Q: The target is a metallopeptidase domain-containing protein.

Target sequence: MDFPRKLAESDALADVFELVKRAVDAVLGRNRGGLMLALADLGNSPQGFLGAFYPIASNVIVMNKVPLVRIRETNPELYRHYAFYVLLHEYLHALGFVDELACREQARRIAETLFGPEHLVTQVATDFSRFFPSLVFPDAAWQPQELSLEFVPGFDRGSASYFR

Starting minibinder: LLLEILLDGKIFDVDISPDGDATITQDGVVYAVHLEGGFEFNEENREEVLKLMKKVIQLVLQIVEMEEKEKKKNKKHHHN

Folding the sequences together gives this model.
């Protein structure tokens, strides 16, 4: 499979996640199903932001909507690379990779193997914090009024229907 | 980082590693969560982490409740 081309063609988070599953299967021979993706407004601040969280043993990955919107507005060329890395990292946790350093190294190895050492996915996976200053916005006072989960349709079940 | 969070009349004890591995305990019930973010979970950021963890706890409880309902639905004689 041509992962760089497939990622460049992806836009919806469900499509990116299907590519994440293929990537992990190709490199590690591991997979699982039954996952859902939910979006929530978790805010941001001058000190940083939460990109996602995963409740262990759950079927739900939660991504923060705020950095996704911000990247689309300010650095849209980075959107799919950000989304791929964040979903890859959470998927590895969902597969049982609990050690954070081992998880980051697996994510880096998968990215390097499939995209090459100079691709933006590999750069993000190698040093995620390098993109941190570019994602921090001066207006950190924004807070969501109501806390809710917005489930992404077709995640992990309708994979064939979400690839173009 | 150790936090005590009062939410809806319940006390949640939170222990977060610098890398974002969190344990949330309430009345003997334990929720383990991986947090992915671009900031450090330490005393310097305590106020921001408190605000964040209140949101995370609320969402975790919603997810747990939803998943428990699905298990009960699937466990009934309805085999699909």
């Amino acid at each position: 499979m041509d992962f760089p081309r497939k990622l460049a063609e992806s836009d919806a988070l469900a499509d990116v996640f299907e590519l994440v599953k293929r990537a992990v299967d190709a490199v590690l021979g591991r997979n699982r199903g039954g996952l859902m993706l939910a979006l929530a407004d978790l805010g941001n601040s001058p000190q940083g932001f939460l990109g996602a969280f995963y409740p262990i043993a759950s079927n739900v990955i939660v991504m923060n909507k705020v950095p996704l919107v911000r990247i689309r507005e300010t650095n849209p060329e980075l959107y799919r690379h950000y989304a791929f890395y964040v979903l890859l990292h959470e998927y590895l946790h969902a597969l049982g990779f609990v050690d954070e350093l081992a998880c980051r190294e697996q994510a880096r190895r998968i990215a390097e193997t499939l995209f090459g050492p100079e691709h933006l996915v590999t750069q993000v996976a190698t040093d995620f914090s390098r993109f941190f200053p570019s994602l921090v916005f001066p207006d950190a006072a924004w807070q969501p009024q109501e806390l809710s989960l917005e489930f992404v349709p077709g995640f992990d079940r309708g994979s064939a229907s979400y690839f173009r | 980082l150790l936090l005590e969070i009062l939410l809806d009349g319940k006390i949640f004890d939170v222990d977060i590693s610098p890398d974002g591995d969190a344990t949330i305990t309430q009345d003997g019930v334990v929720y383990a969560v991986h947090l992915e973010g671009g900031f450090e979970f330490n005393e310097e950021n305590r106020e921001e982490v408190l605000k964040l963890m209140k949101k995370v706890i609320q969402l975790v409880l919603q997810i747990v409740e939803m998943e428990e309902k699905e298990k009960k639905k699937n466990k009934k004689h309805h085999h699909n």

A: The structures and binding effects discussed here are computed, so they are plausible estimates at best, and none is a measurement.

Q: The first round makes G20→K in the binder's third strand. What happens?

A: The edit is predicted to be neutral. Neither glycine nor lysine makes lasting contact with the target, so the starting design remains the current lead.

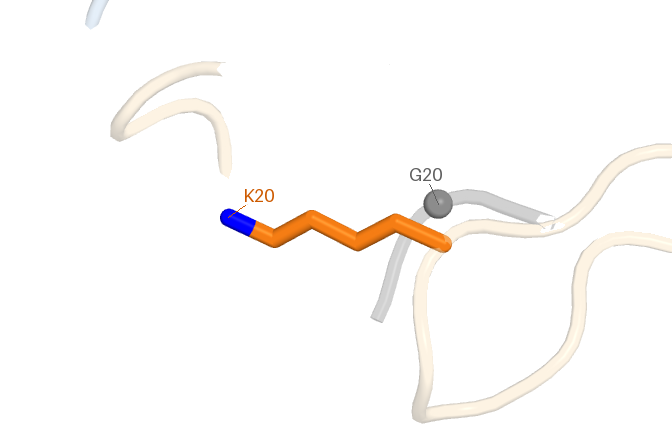
G20→K, with the old residue in gray and the new in orange; target residues, blue in these close-ups, are too distant to appear here. These views use one predicted model apiece and draw its polar contacts as dashes; the text counts only contacts that most of the models share.

Q: What about V60→W, in the binder's first helix?

A: Predicted affinity falls. Valine only grazes the target's F53 and P55, while tryptophan rests against P55. Binder L59 also reaches target L42, and binder Q62 hydrogen-bonds to the target's L147 backbone. These gains don't explain the decline, though the large ring may be hard to accommodate.

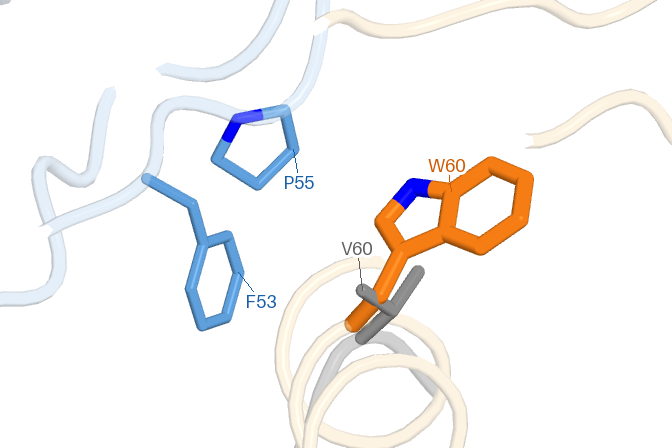
V60→W beside target F53 and P55.

Q: And E48→S, earlier in that helix?

A: Predicted affinity holds steady. Both side chains merely brush the target's S45 and Q47. New contacts elsewhere, including a salt bridge from binder K55 to target D41, bring no clear benefit.

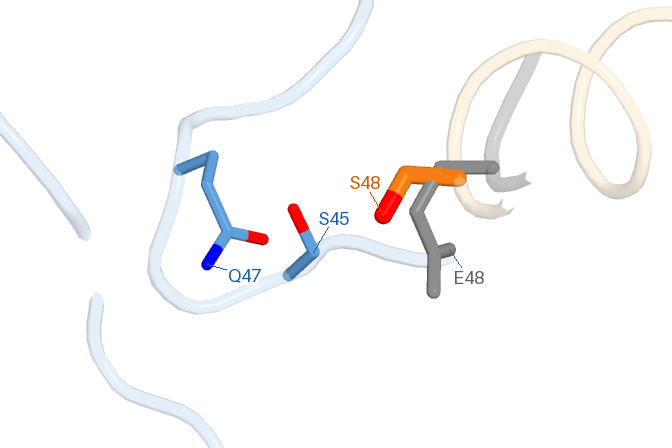
E48→S near target S45 and Q47.

Q: How does G38→T fare, in the loop after the binder's fourth strand?

A: This variant is expected to be a stronger binder, and it becomes the current lead. Glycine offers only a backbone hydrogen bond to target F49. Threonine keeps it, also hydrogen-bonds to that backbone through its side chain, and nestles against the target's F49, F128 and S129. Its pairing of a hydroxyl with a methyl probably suits this partly polar, partly aromatic spot. Binder V60 also settles against target F53.

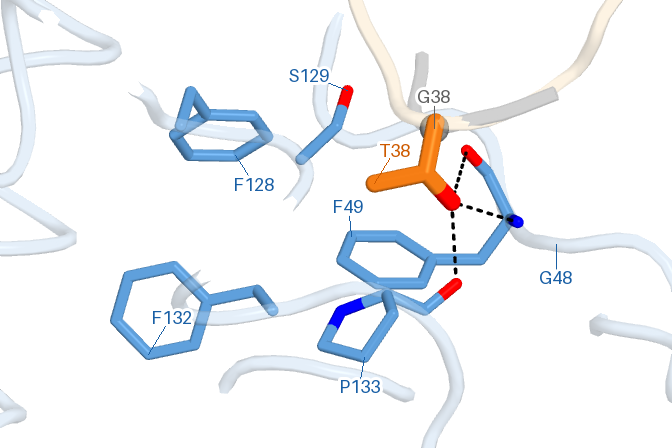
G38→T among target residues including F49, F128 and S129.

Q: What does A32→E do, on the fourth strand itself?

A: It is predicted to be neutral. Glutamate, like alanine, lies against target I56 and hydrogen-bonds to it backbone to backbone. The added charge finds no partner.

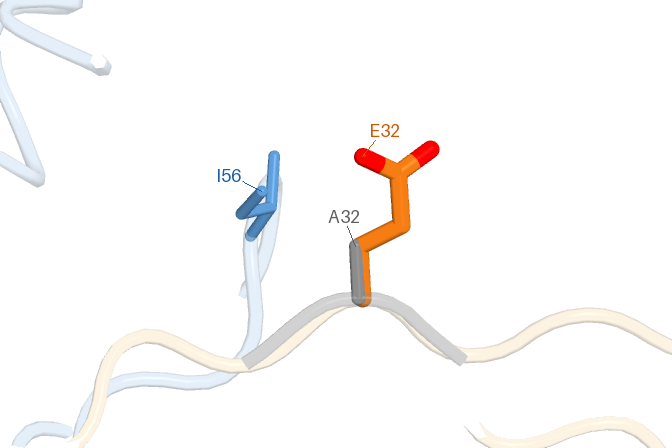
A32→E next to target I56.

Q: The next round makes F39→L in the binder's loop. What is the result?

A: Predicted affinity rises, and the edit joins G38→T in the current lead. In the preceding lead, phenylalanine touches target Q47 and G48. Leucine keeps those contacts, leans on target F49 and forms a backbone hydrogen bond with it, so shedding the rigid ring may let the loop sit closer. Elsewhere, binder E36 gains a hydrogen bond to target Y85, and binder K55 a salt bridge to target D41.

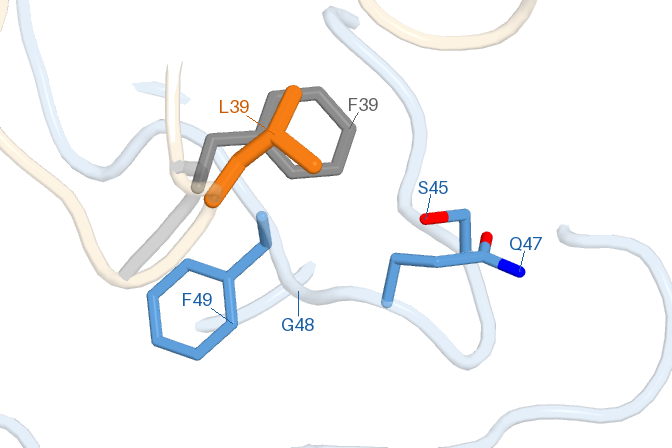
F39→L alongside target Q47, G48 and F49.

Q: Back on the helix, what about E48→W?

A: There is little change in predicted affinity. Glutamate now rests on target S45, and tryptophan extends the contact to P46 and Q47. With serine also neutral, this position seems to contribute little.

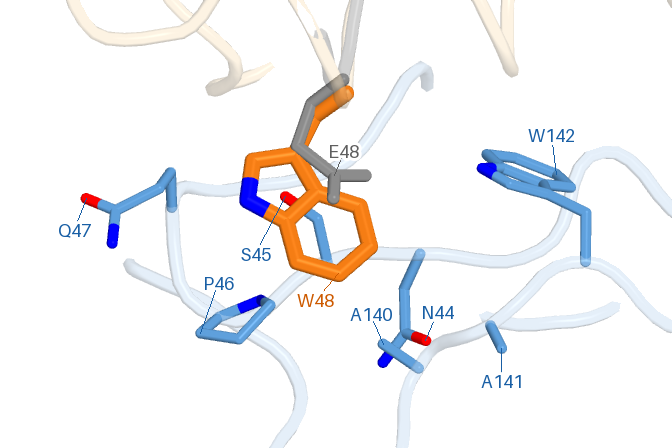
E48→W near target S45, P46 and Q47.

Q: What comes of H34→V, in the binder's fourth strand?

A: The variant is expected to be a much weaker binder. Histidine pairs its backbone with target Y54, contacts the target's I56, H93 and V98, and hydrogen-bonds to H93. With valine, no reliable bound arrangement emerges, so its contacts are unknown. A short, nonpolar side chain plausibly cannot replace the ring's reach and polarity.

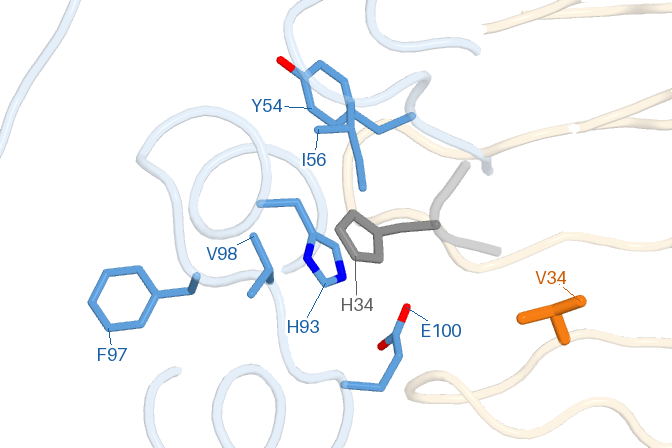
H34→V, overlaid on the earlier design's pose, with target Y54, I56, H93 and V98.

Q: And E36→M, further along that strand?

A: It is predicted to be beneficial and is carried into the current lead. Glutamate hydrogen-bonds to target Y85 and H89 and forms a salt bridge with R104, but it also sits near the negatively charged E100. Methionine gives up those polar interactions, keeps the backbone bonds to target G51 and A52, and fits against Y85, V86, H89 and F128. Filling this largely hydrophobic pocket and removing the repulsion probably outweigh the losses. Binder V33 also gains contact with target P55, while binder H34 loses its hydrogen bond to target H93 and binder L35 leaves target F53.

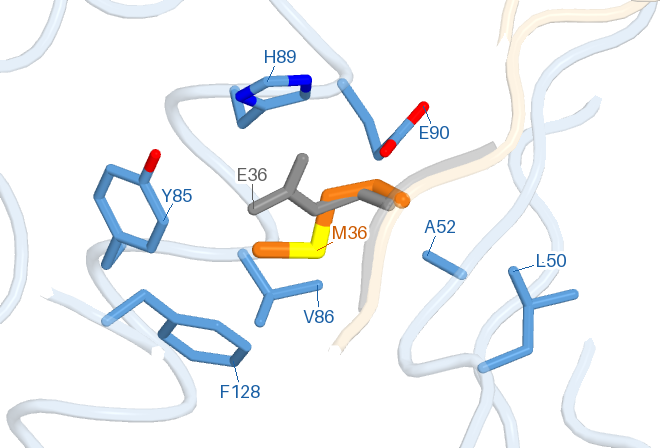
E36→M amid target Y85, V86, H89 and F128.

Q: How does Q62→H do, in the binder's helix?

A: Its predicted effect is neutral. Glutamine skims the target's L147, S148 and L149, and histidine makes firmer contact with L149, apparently too little to matter.

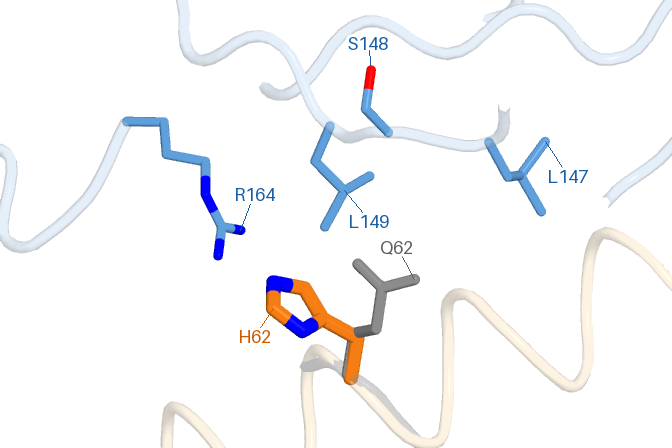
Q62→H beside target L147, S148 and L149.

Q: What about L52→M, on the same helix?

A: Predicted affinity stays about level. Either hydrophobic side chain covers target L50, and binder V33 slips off target P55 at no evident cost.

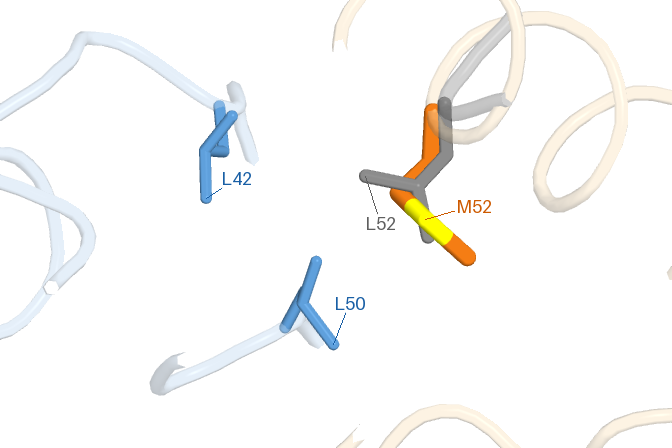
L52→M with target L42 and L50.

Q: This round returns to the fourth strand with A32→V. What follows?

A: The edit is predicted to be neutral. Valine keeps alanine's backbone bond and contact with target I56 and reaches nothing new. The salt bridge from binder K55 to target D41 disappears, suggesting it is dispensable.

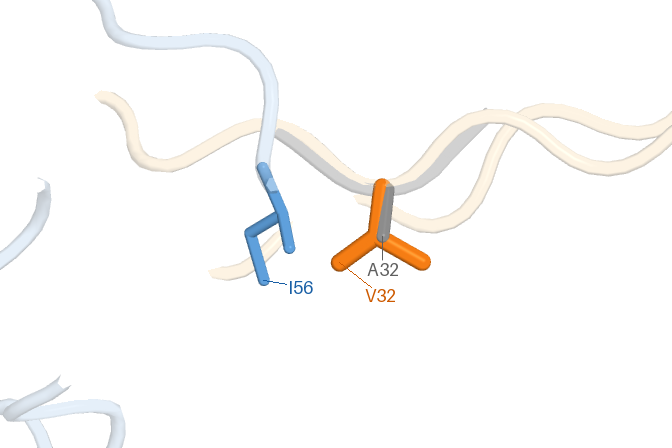
A32→V next to target I56.

Q: And L39→M, in the binder's loop?

A: The variant is expected to bind about as well as the current lead. Methionine no longer leans on target F49, but it retains the backbone bond there and the contacts with Q47 and G48. Binder L59 also reaches target A40. That backbone bond, shared with leucine, may be what sets both apart from phenylalanine.

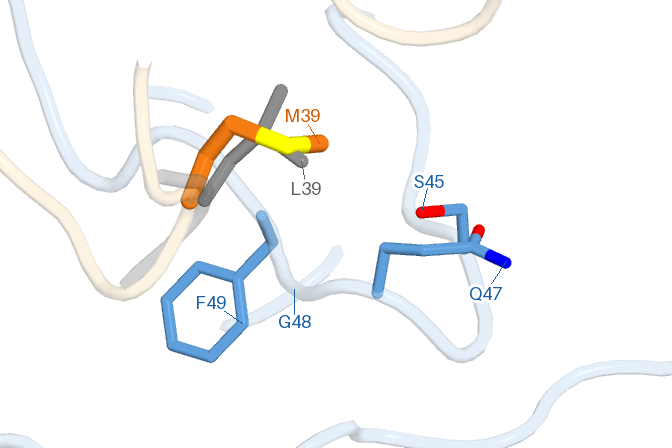
L39→M alongside target Q47, G48 and F49.

Q: What does M66→A do, far along the binder's helix?

A: Predicted affinity hardly moves. Methionine touches target F151, whereas alanine has no lasting target contact, so this interaction appears to carry little weight.

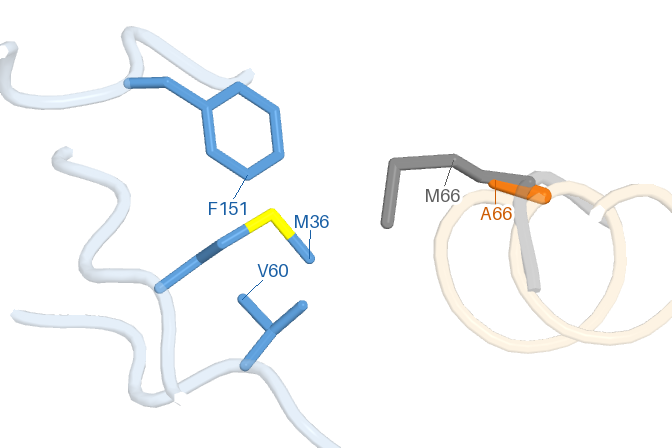
M66→A near the target's M36, V60 and F151.

Q: What about a positive charge on the fourth strand, A32→K?

A: This is predicted to be neutral. The backbone bond and contact with target I56 persist. Since alanine, glutamate, valine and lysine behave alike, the backbone probably does the work here.

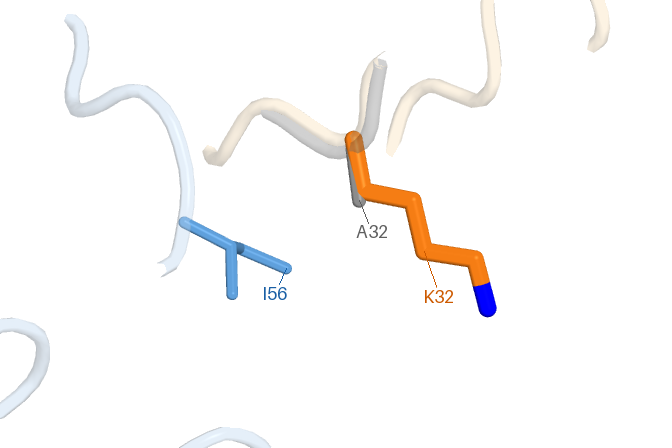
A32→K next to target I56.

Q: How does L59→Y fare, in the middle of the binder's helix?

A: Predicted affinity is essentially unchanged, so leucine stays. It already meets the target's F53, L147 and L149. Tyrosine adds A40, L42 and S148, plus a hydrogen bond to the D41 backbone. Binder L52 gains target L42, while binder V33 loses target P55. The contacts don't explain why this broader footprint yields nothing.

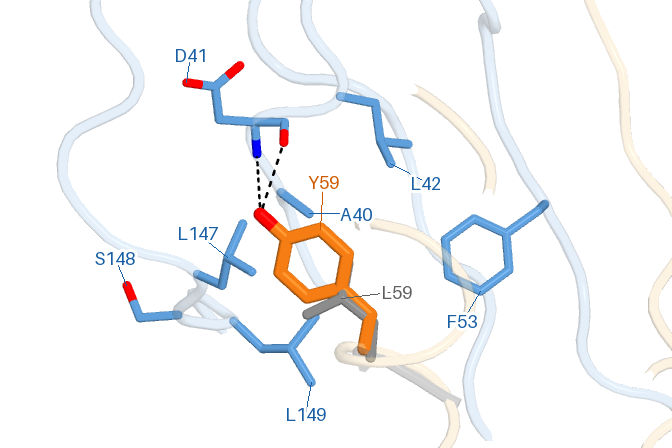
L59→Y among target A40, D41, L42, F53, L147, S148 and L149.

Q: What happens with G37→I, at the end of the binder's fourth strand?

A: The edit is predicted to be deleterious. Glycine lightly touches the target's F49, L50, G51 and F128. Isoleucine presses on L50, and binder L35 regains target F53, but the adjoining loop suffers. Binder T38 loses target S129, and binder L39 loses both its packing and its backbone bond with target F49. Glycine's small size or flexibility probably lets that loop seat properly.

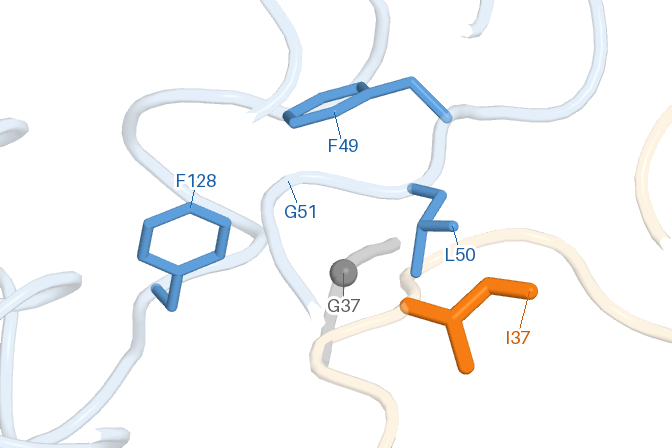
G37→I with target F49, L50, G51 and F128.

Q: And L35→V, in the same strand?

A: This variant is expected to be a weaker binder. Valine still touches target L50, as leucine does, but other contacts go: binder V33 with target P55, the salt bridge from binder K55 to target D41, and the hydrogen bond from binder E67 to target S58. The first two also vanish in neutral rounds, so they are unlikely to explain the drop alone. The shorter side chain may subtly shift how the strand and helix sit.

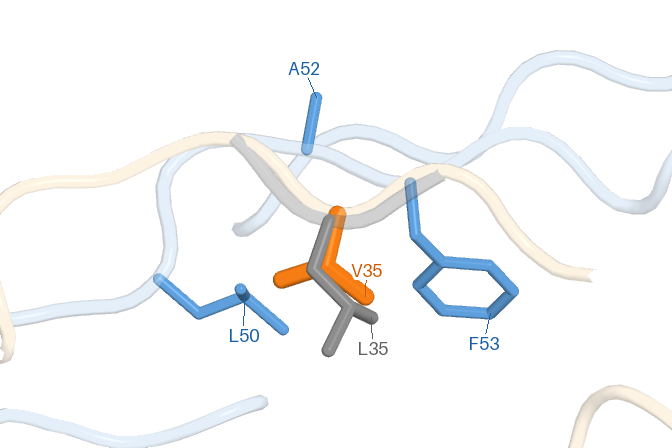
L35→V beside target L50, A52 and F53.

Q: Which design comes out best overall?

A: The one carrying E36→M + G38→T + F39→L, which is expected to be a much stronger binder than the starting design and has a confidently modelled interface.

Its sequence: LLLEILLDGKIFDVDISPDGDATITQDGVVYAVHLMGTLEFNEENREEVLKLMKKVIQLVLQIVEMEEKEKKKNKKHHHN

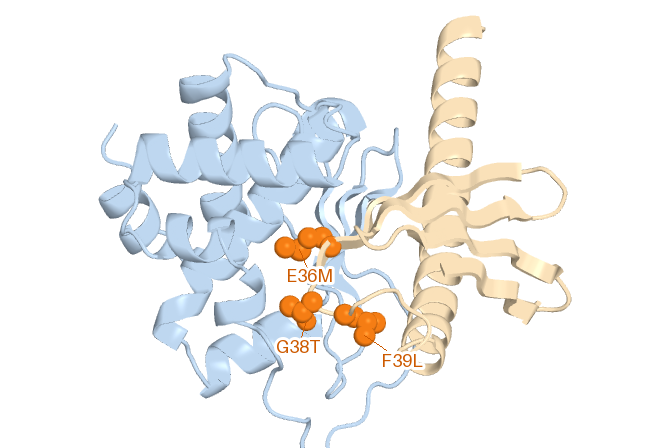
The final complex, with the target pale blue, the binder pale orange and the changed side chains as orange spheres.

Q: What does this target want from a binder?

A: The predictions favor a strand and loop, binder positions 32 to 39, whose backbone pairs with the target's F49, G51, A52, Y54 and I56. Along that stretch, they favor histidine at 34 against target H93 and V98, leucine at 35 against L50, and a flexible hydrophobic residue such as methionine at 36, in the pocket of Y85, V86, H89 and F128. Glycine suits 37, threonine suits 38 with its mix of hydrogen bonding and packing, and leucine or methionine suits 39.

The binder's helix adds hydrophobic contact, with L52, V56, L59 and I63 covering the target's L50, F53, L147 and L149, though no edit tried on the helix improves predicted affinity. Binder positions 20, 32, 48, 62 and 66 tolerate the substitutions tried.

The predictions argue against valine at binder positions 34 or 35, an acidic side chain at 36, and bulk such as isoleucine at 37, phenylalanine at 39 or tryptophan at 60.